Variants of a minibinder against a bacterial DUF2203 domain-containing protein

The target is a DUF2203 domain-containing protein from bacteria.

Target sequence: MTGERVYSVDEANAMLPDLRERLTLIRDARRVVIATSTLVKDRVAADGGGVAGEPAYFEAVRTLRAELEHLAEIDVVLRDPESGLLDFLGEVEGRRVWLCWRLGEEHVGHFHELDSGFAARKPL

Starting binder sequence: MEEIIKRLEELIEESDPDKRKFLELVLRVIKENERLRKLVEKNKEGIIFVFFKNPKLLDSFLEIGVVLSRDGDESVIAPFFAMIIEEAKLLRQ

Structure prediction before any mutation:
Amino acid sequence: MTGERVYSVDEANAMLPDLRERLTLIRDARRVVIATSTLVKDRVAADGGGVAGEPAYFEAVRTLRAELEHLAEIDVVLRDPESGLLDFLGEVEGRRVWLCWRLGEEHVGHFHELDSGFAARKPL
Amino acid sequence: MEEIIKRLEELIEESDPDKRKFLELVLRVIKENERLRKLVEKNKEGIIFVFFKNPKLLDSFLEIGVVLSRDGDESVIAPFFAMIIEEAKLLRQ
Repeated sequence: MTGERVYSVDEANAMLPDLRERLTLIRDARRVVIATSTLVKDRVAADGGGVAGEPAYFEAVRTLRAELEHLAEIDVVLRDPESGLLDFLGEVEGRRVWLCWRLGEEHVGHFHELDSGFAARKPL
Repeated sequence: MEEIIKRLEELIEESDPDKRKFLELVLRVIKENERLRKLVEKNKEGIIFVFFKNPKLLDSFLEIGVVLSRDGDESVIAPFFAMIIEEAKLLRQ
């Protein structure tokens, strides 16, 4: 295990086609888990046990876990799964920043300080 | 049950703000929901296996919990425990 990965803007941009697909998987799986949560809650109450018999819920959970694990392995931070907001650790003028990108934006065009968020982001 | 509540309180103190927020929701729901407490007690060995003996696996589940509970939705908490219980069964076979 190496330390935290620092991305250039070009490296982050090269990843976007893959990340768009992964964010869609995360969003869709999250929607399935939330939509089936009432059924699972009711079955837990009735059966006193697990989620056996709700394969869609279980499969969606596995997708979420695999995809979130992948983002963590490449040091990409998912800030908002609904809007598809990602932060990449980067560097501007010798200091570490968050390179900031949201699903729907053509490329990575903003950054913000490590102790701030999306609302404080600035153009690169 | 006391063990699991104490463990949740420890995790709350150790965790980043997002995980802390999720864990505080978990703690509140488990204290208020008798049926969830019965589920947890019935499956105590699996819960202990994840919560005390598998920190990497626990962290993976906490990451999911944060993503699912972003809007403070309590309805995801009982399924969260069901998910842990099922995974523990598979690993302990």

All structures and binding effects here come from computation rather than measurement.

Which way does the predicted affinity for the target move with the binder mutation A82N?

Nowhere; it stays about level. Ala82, in the binder's fifth helix, only grazes the target's Val51. The larger, polar asparagine brushes the target's Val40, Val44, Gly50 and Tyr57 without settling against any of them, and trading one faint contact for others seems to count for little. The starting design remains the reference, the best design so far, from which each variant is made and against which it is judged.

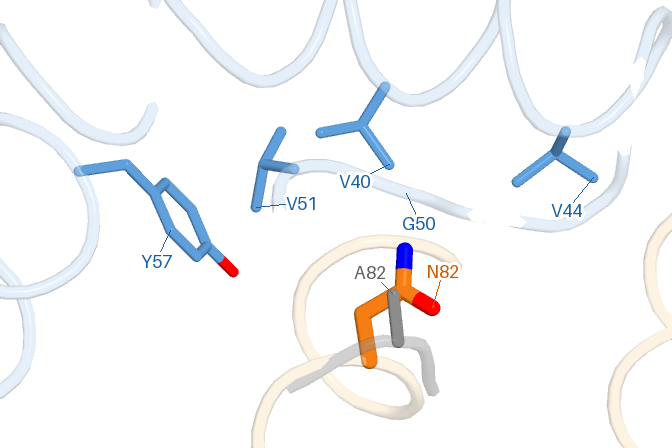
A82N, with the old side chain in gray, the new one in orange and the target's Val40, Val44, Gly50, Val51 and Tyr57 in blue. Each close-up shows one of several predicted models, with close polar atoms joined by dashes; the text follows the consensus of the predictions, so the two can differ.

Should we expect the L39T variant to bind the target worse than the reference?

Yes, it is predicted to bind worse. Leu39, in the binder's third helix, rests against the target's Val44 and Gly49, while the threonine variant cannot be placed on the target with confidence. Threonine is shorter, more polar and less at home in a helix, so it probably covers this nonpolar patch poorly. Leucine stays.

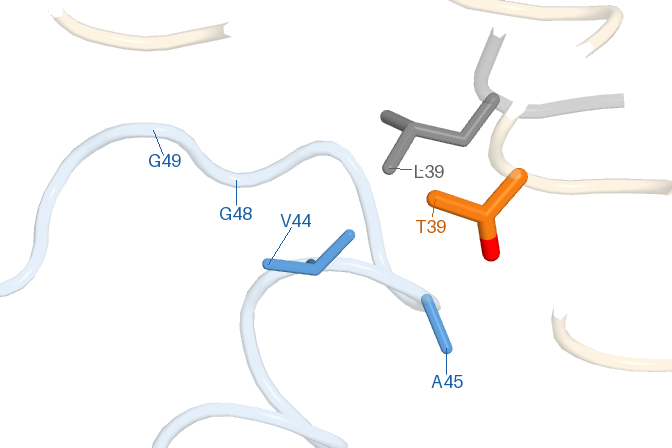
L39T beside the target's Val44, Ala45, Gly48 and Gly49.

Does the A78Y variant show enhanced predicted affinity over the reference?

Yes, enhanced. Ala78, in the binder's fifth helix, makes no consistent contact, whereas tyrosine reaches the target's Val40, Lys41 and Val44. An aromatic ring suits a surface of valines and the hydrocarbon stem of a lysine, which likely explains the gain. Elsewhere, binder Pro79 picks up target Val33, binder Arg70 loses its packing and salt bridge with target Asp80, and binder Arg35 comes near the similarly charged target Lys41. This variant becomes the reference.

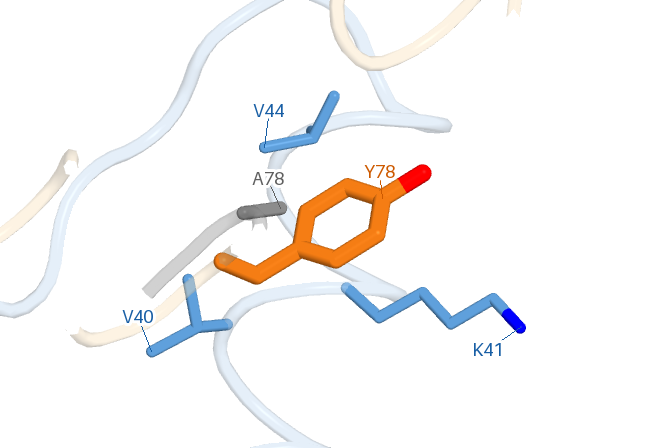
A78Y with the target's Val40, Lys41 and Val44.

Is the L57W variant computed to be a stronger binder than the reference?

No, far weaker. Leu57, in the binder's fourth helix, has only a glancing contact with the target's Arg65, and with tryptophan no reliable bound arrangement emerges. So faint a contact does not explain so large a loss, though the bulky ring may disturb the binder's own packing. The mutation is dropped.

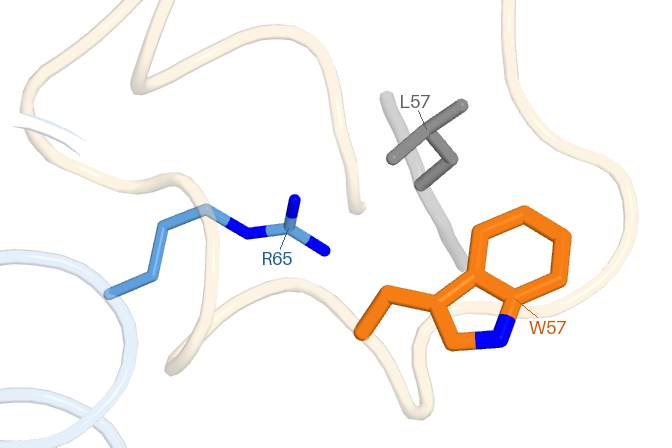
L57W, laid onto the earlier design's pose, with the target's Arg65.

In which direction does the modelled affinity move with L68H/S75L?

Steeply downward. In the reference, binder Leu68 in the fourth helix lies against the target's Arg30 and Val33, and binder Ser75 in the fifth helix skims the target's Ser37. How the variant would sit on the target is uncertain. Histidine brings polarity to a hydrophobic contact, and leucine adds bulk where a small hydroxyl group was. Either could do harm, and the blame cannot be divided. Neither is kept.

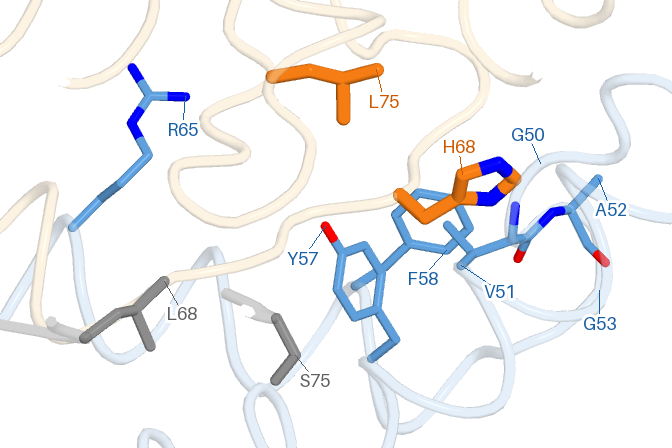
L68H/S75L, laid onto the earlier design's pose, with target residues including Val51, Tyr57, Phe58 and Arg65.

Is the L68P variant expected to bind worse than the reference?

Yes, far worse. It removes the same leucine that meets the target's Arg30 and Val33, and again there is no trustworthy model of the complex. Proline lacks the backbone amide hydrogen that a helix uses for hydrogen bonding, so it may distort the binder's fourth helix as well as give up the leucine's packing. The reference is unchanged.

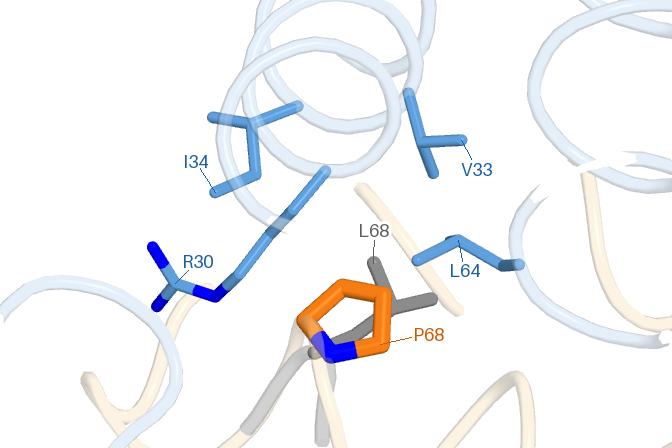
L68P with the target's Arg30, Val33, Ile34 and Leu64.

Does E63R enhance the computed affinity over the reference?

Yes, it does. Glu63, in the binder's fourth helix, hardly reaches the target's Leu68. Arginine lies against both that leucine and the target's Ala72, probably helped by its longer side chain. Its positive charge may also suit the nearby target Glu69 better than another negative charge does, although no salt bridge appears in this variant. The close approach of binder Arg35 to target Lys41 also disappears. E63R is carried forward.

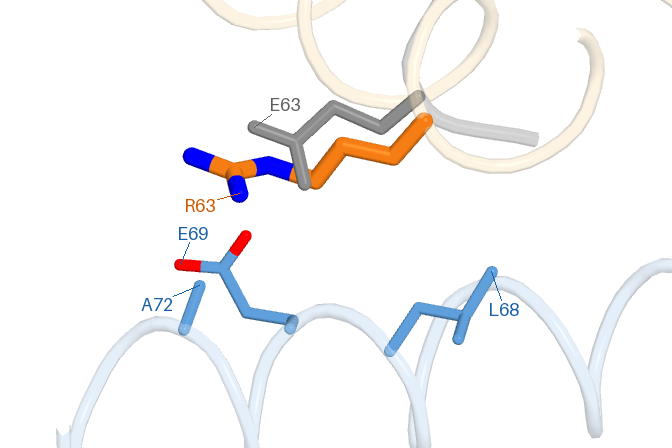
E63R beside the target's Leu68, Glu69 and Ala72.

Is the L68Y/Y78W variant predicted to be a stronger binder than the reference?

No, much weaker. Both enlarged side chains keep their partners: binder position 68 still meets the target's Val33, and binder position 78 the target's Lys41 and Val44. What goes is the hydrogen bond from binder Arg70 to the backbone of target Arg79. The added bulk may nudge the loop bearing Arg70 out of place, but neither mutation is tested alone, so the cause stays open. The variant is set aside.

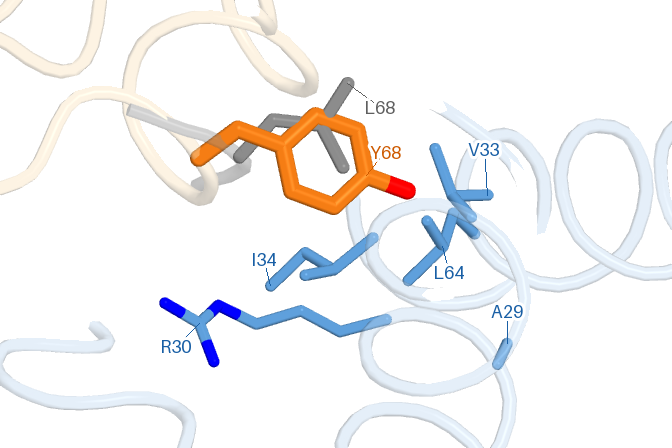
The L68Y mutation with the target's Ala29, Arg30, Val33, Ile34 and Leu64.

Which way does the predicted affinity go with R70K?

Upward. At this binder loop position, lysine does what arginine does, donating a hydrogen bond to the backbone of the target's Arg79 and leaning on the target's Pro81. These unchanged contacts do not explain the gain. The slimmer side chain may let the binder settle more closely, since binder Leu68 now also meets target Arg30, and binder Tyr78 target Val40, although both contacts come and go between models. R70K joins the reference.

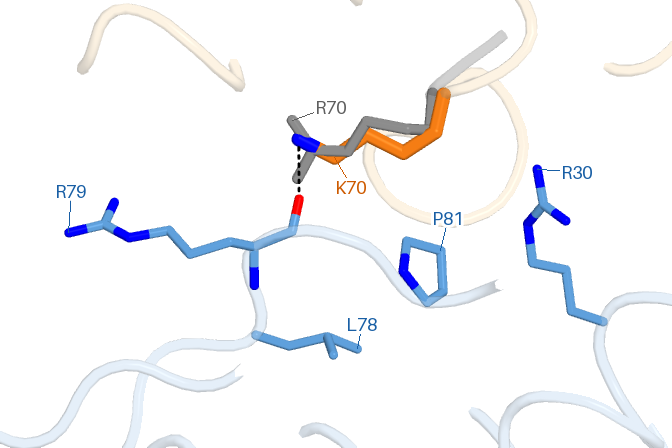
R70K with the target's Arg30, Leu78, Arg79 and Pro81.

Would the R35E/D73P variant be expected to bind worse than the reference?

No, it is predicted to bind better. In the binder's third helix, Arg35 rests on the target's Ala45, while glutamate just brushes the target's Lys41, whose charge it complements. In the binder's loop, Asp73 only grazes the target's Ile34, while proline sets its nonpolar ring against it and may stiffen the loop.

Nearby, binder Lys70 gains a backbone hydrogen bond to target Arg30, and binder Ser75 gains packing and a hydrogen bond with target Ser37. These apparently outweigh the lost salt bridge between binder Asp71 and target Arg30, and the lost packing of binder Tyr78 and Glu86 against target Val40 and Phe58, respectively. Neither mutation can take the credit alone, and both are kept.

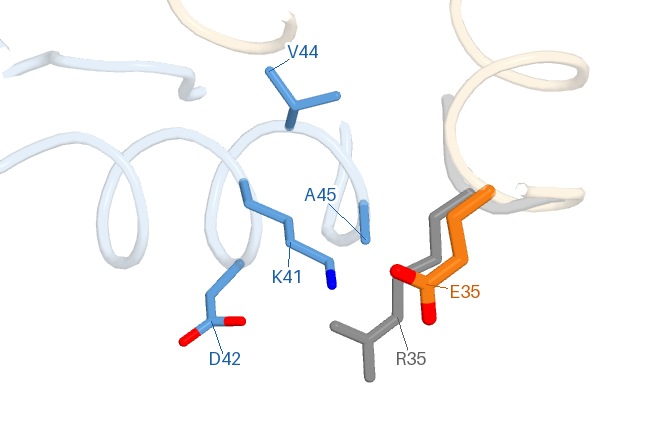
The R35E mutation with the target's Lys41, Asp42, Val44 and Ala45.

Does the E35G variant show higher modelled affinity than the reference?

No, comparable. Binder Glu35 has only a light contact with the target's Lys41, and glycine has a similarly light one with the target's Val44. Binder Tyr78 and Glu86 recover their packing against target Val40 and Phe58, with no net benefit. Since the whole side chain can go, the glutamate's charge appears to add little. The reference keeps Glu35.

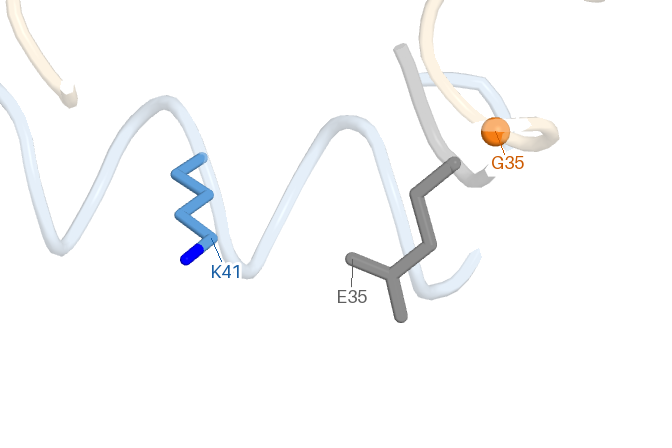
E35G near the target's Lys41.

Is the P73F variant modelled as a stronger binder than the reference?

No, weaker. Binder Pro73 sits against the target's Ile34, but phenylalanine finds no lasting contact. Binder Lys70 loses its backbone hydrogen bond to target Arg30, and binder Ser75 its packing against target Ser37. A restored salt bridge from binder Asp71 to target Arg30 and a new hydrogen bond from binder Lys42 to the backbone of target Asp47 do not compensate. This suggests that proline's compact shape or rigidity matters more than hydrophobicity alone. Proline stays.

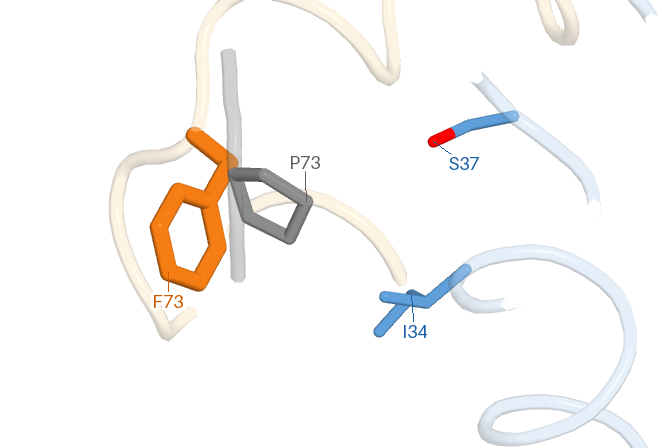
P73F with the target's Ile34 and Ser37.

Where does the computed affinity move with I64Y?

Downward. Ile64, in the binder's fourth helix, fits against the target's Leu64 and Arg65. Tyrosine keeps both and adds the target's Val61. Binder Phe61 also reaches target Arg65, binder Val67 reaches target Leu78, and binder Arg63 forms a salt bridge with target Glu69. However, the binder's Val67 and Leu68 both lose their packing against target Arg30. The larger ring may shift the helix away from a patch worth more than the added contacts. Isoleucine is retained.

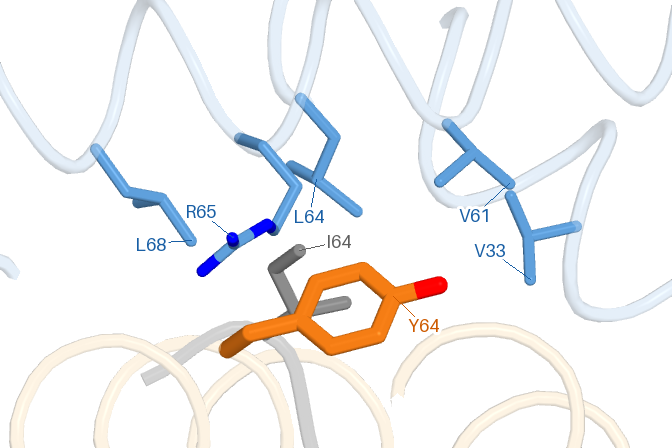
I64Y among the target's Val33, Val61, Leu64, Arg65 and Leu68.

Should we expect the K21R variant to bind less well than the reference?

No, it is predicted to bind about the same. Position 21 lies in the binder's second helix, where neither lysine nor arginine keeps up any contact with the target. A mutation that preserves charge away from the interface presumably has little to act on. The reference stands.

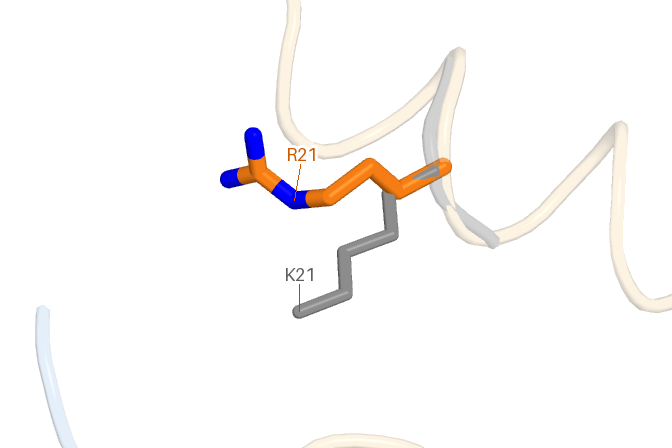
K21R, with no target residue close enough to be drawn.

Does the L39Y variant show enhanced predicted affinity over the reference?

Yes, enhanced. In the reference, binder Leu39 contacts the target's Val44. Tyrosine holds on to that valine and extends to Gly48 in a target loop, where the lack of a side chain leaves backbone open to a flat ring. Binder Tyr78 and Glu86 regain target Val40 and Phe58, and binder Met83 gains a backbone hydrogen bond to target Tyr57. Together with the loss for threonine, this suggests that position 39 rewards reach and a broad nonpolar face. The variant becomes the reference.

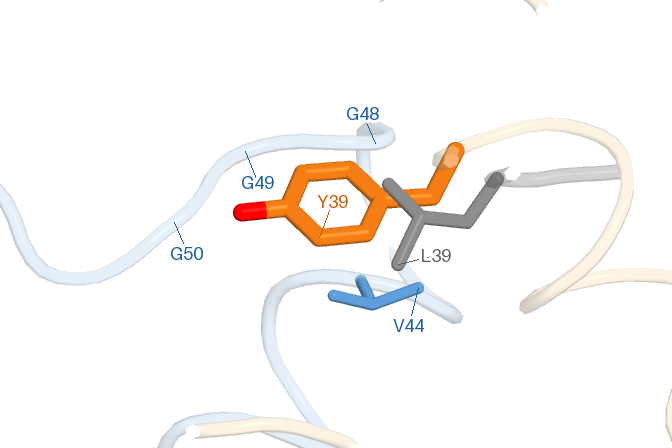
L39Y beside the target's Val44, Gly48, Gly49 and Gly50.

Is the M83N variant expected to be a stronger binder than the reference?

No, roughly equivalent. Met83, in the binder's fifth helix, lies against the target's Val61 and makes a backbone hydrogen bond to the target's Tyr57. Asparagine also touches Val61 and hydrogen bonds to Tyr57. Binder Pro79 loses its backbone hydrogen bond to that tyrosine, and binder Glu86 leaves target Phe58, so the changes may simply balance. Methionine remains.

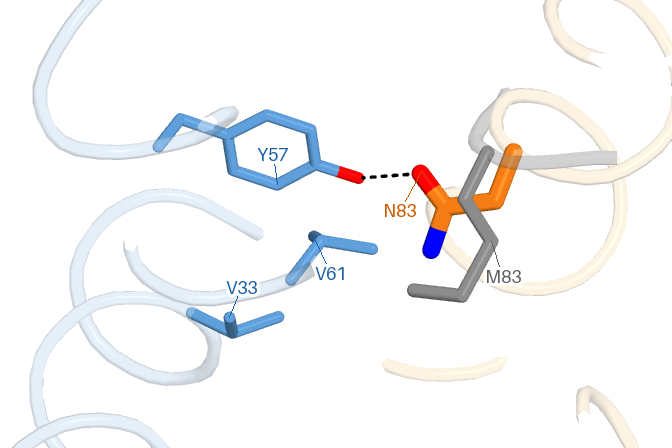
M83N with the target's Val33, Tyr57 and Val61.

Which design comes out best overall?

The one carrying R35E/L39Y/E63R/R70K/D73P/A78Y. It is predicted to bind far better than the starting design, and its interface is modelled with confidence.

Final binder sequence: MEEIIKRLEELIEESDPDKRKFLELVLRVIKENEELRKYVEKNKEGIIFVFFKNPKLLDSFLRIGVVLSKDGPESVIYPFFAMIIEEAKLLRQ

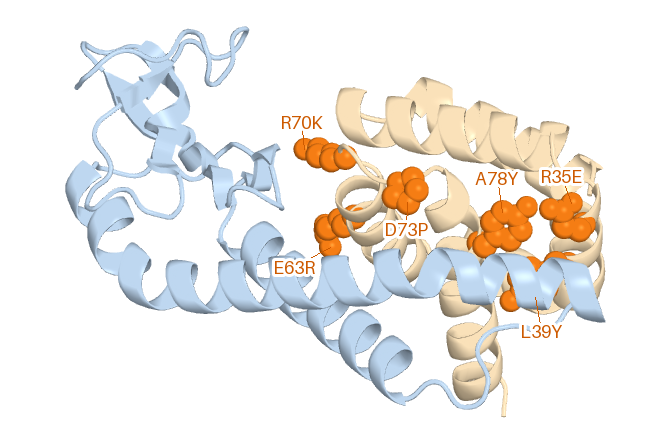
The whole final complex, with the target in pale blue, the binder in pale orange and the side chains that differ from the start as orange spheres.

What does this target want from a binder?

The predictions favor aromatic cover around the target's Val44, with binder Tyr78 extending over target Val40 and Lys41, and binder Tyr39 reaching target Gly48. Along the binder's fourth helix they favor medium-sized aliphatic side chains: Ile64 against target Leu64 and Arg65, and Leu68 against target Arg30 and Val33. Binder position 63 does better with a long, positive arginine, which in the final model lies on target Leu68 and Ala72 and pairs with target Glu69.

In the binder's loop they favor Lys70, hydrogen bonded to the backbone of target Arg79, and a compact Pro73 against target Ile34, with the small binder Ser75 nearby bonding to target Ser37. The binder's Val67, Pro79, Glu86 and Glu87 also carry the interface, at target Arg30, Tyr57, Phe58 and Arg65 respectively, but no variant tests them. Binder positions 21, 35, 82 and 83 tolerate the single mutations tried.

The predictions argue against a short polar residue at binder position 39, tryptophan at 57, tyrosine at 64, proline at 68 and phenylalanine at 73. Every variant that replaces binder Leu68, alone or with another mutation, fares far worse. Added bulk seems to pay where it reaches uncovered target surface while leaving the contacts with the target's Arg30 and the backbone of its Arg79 intact.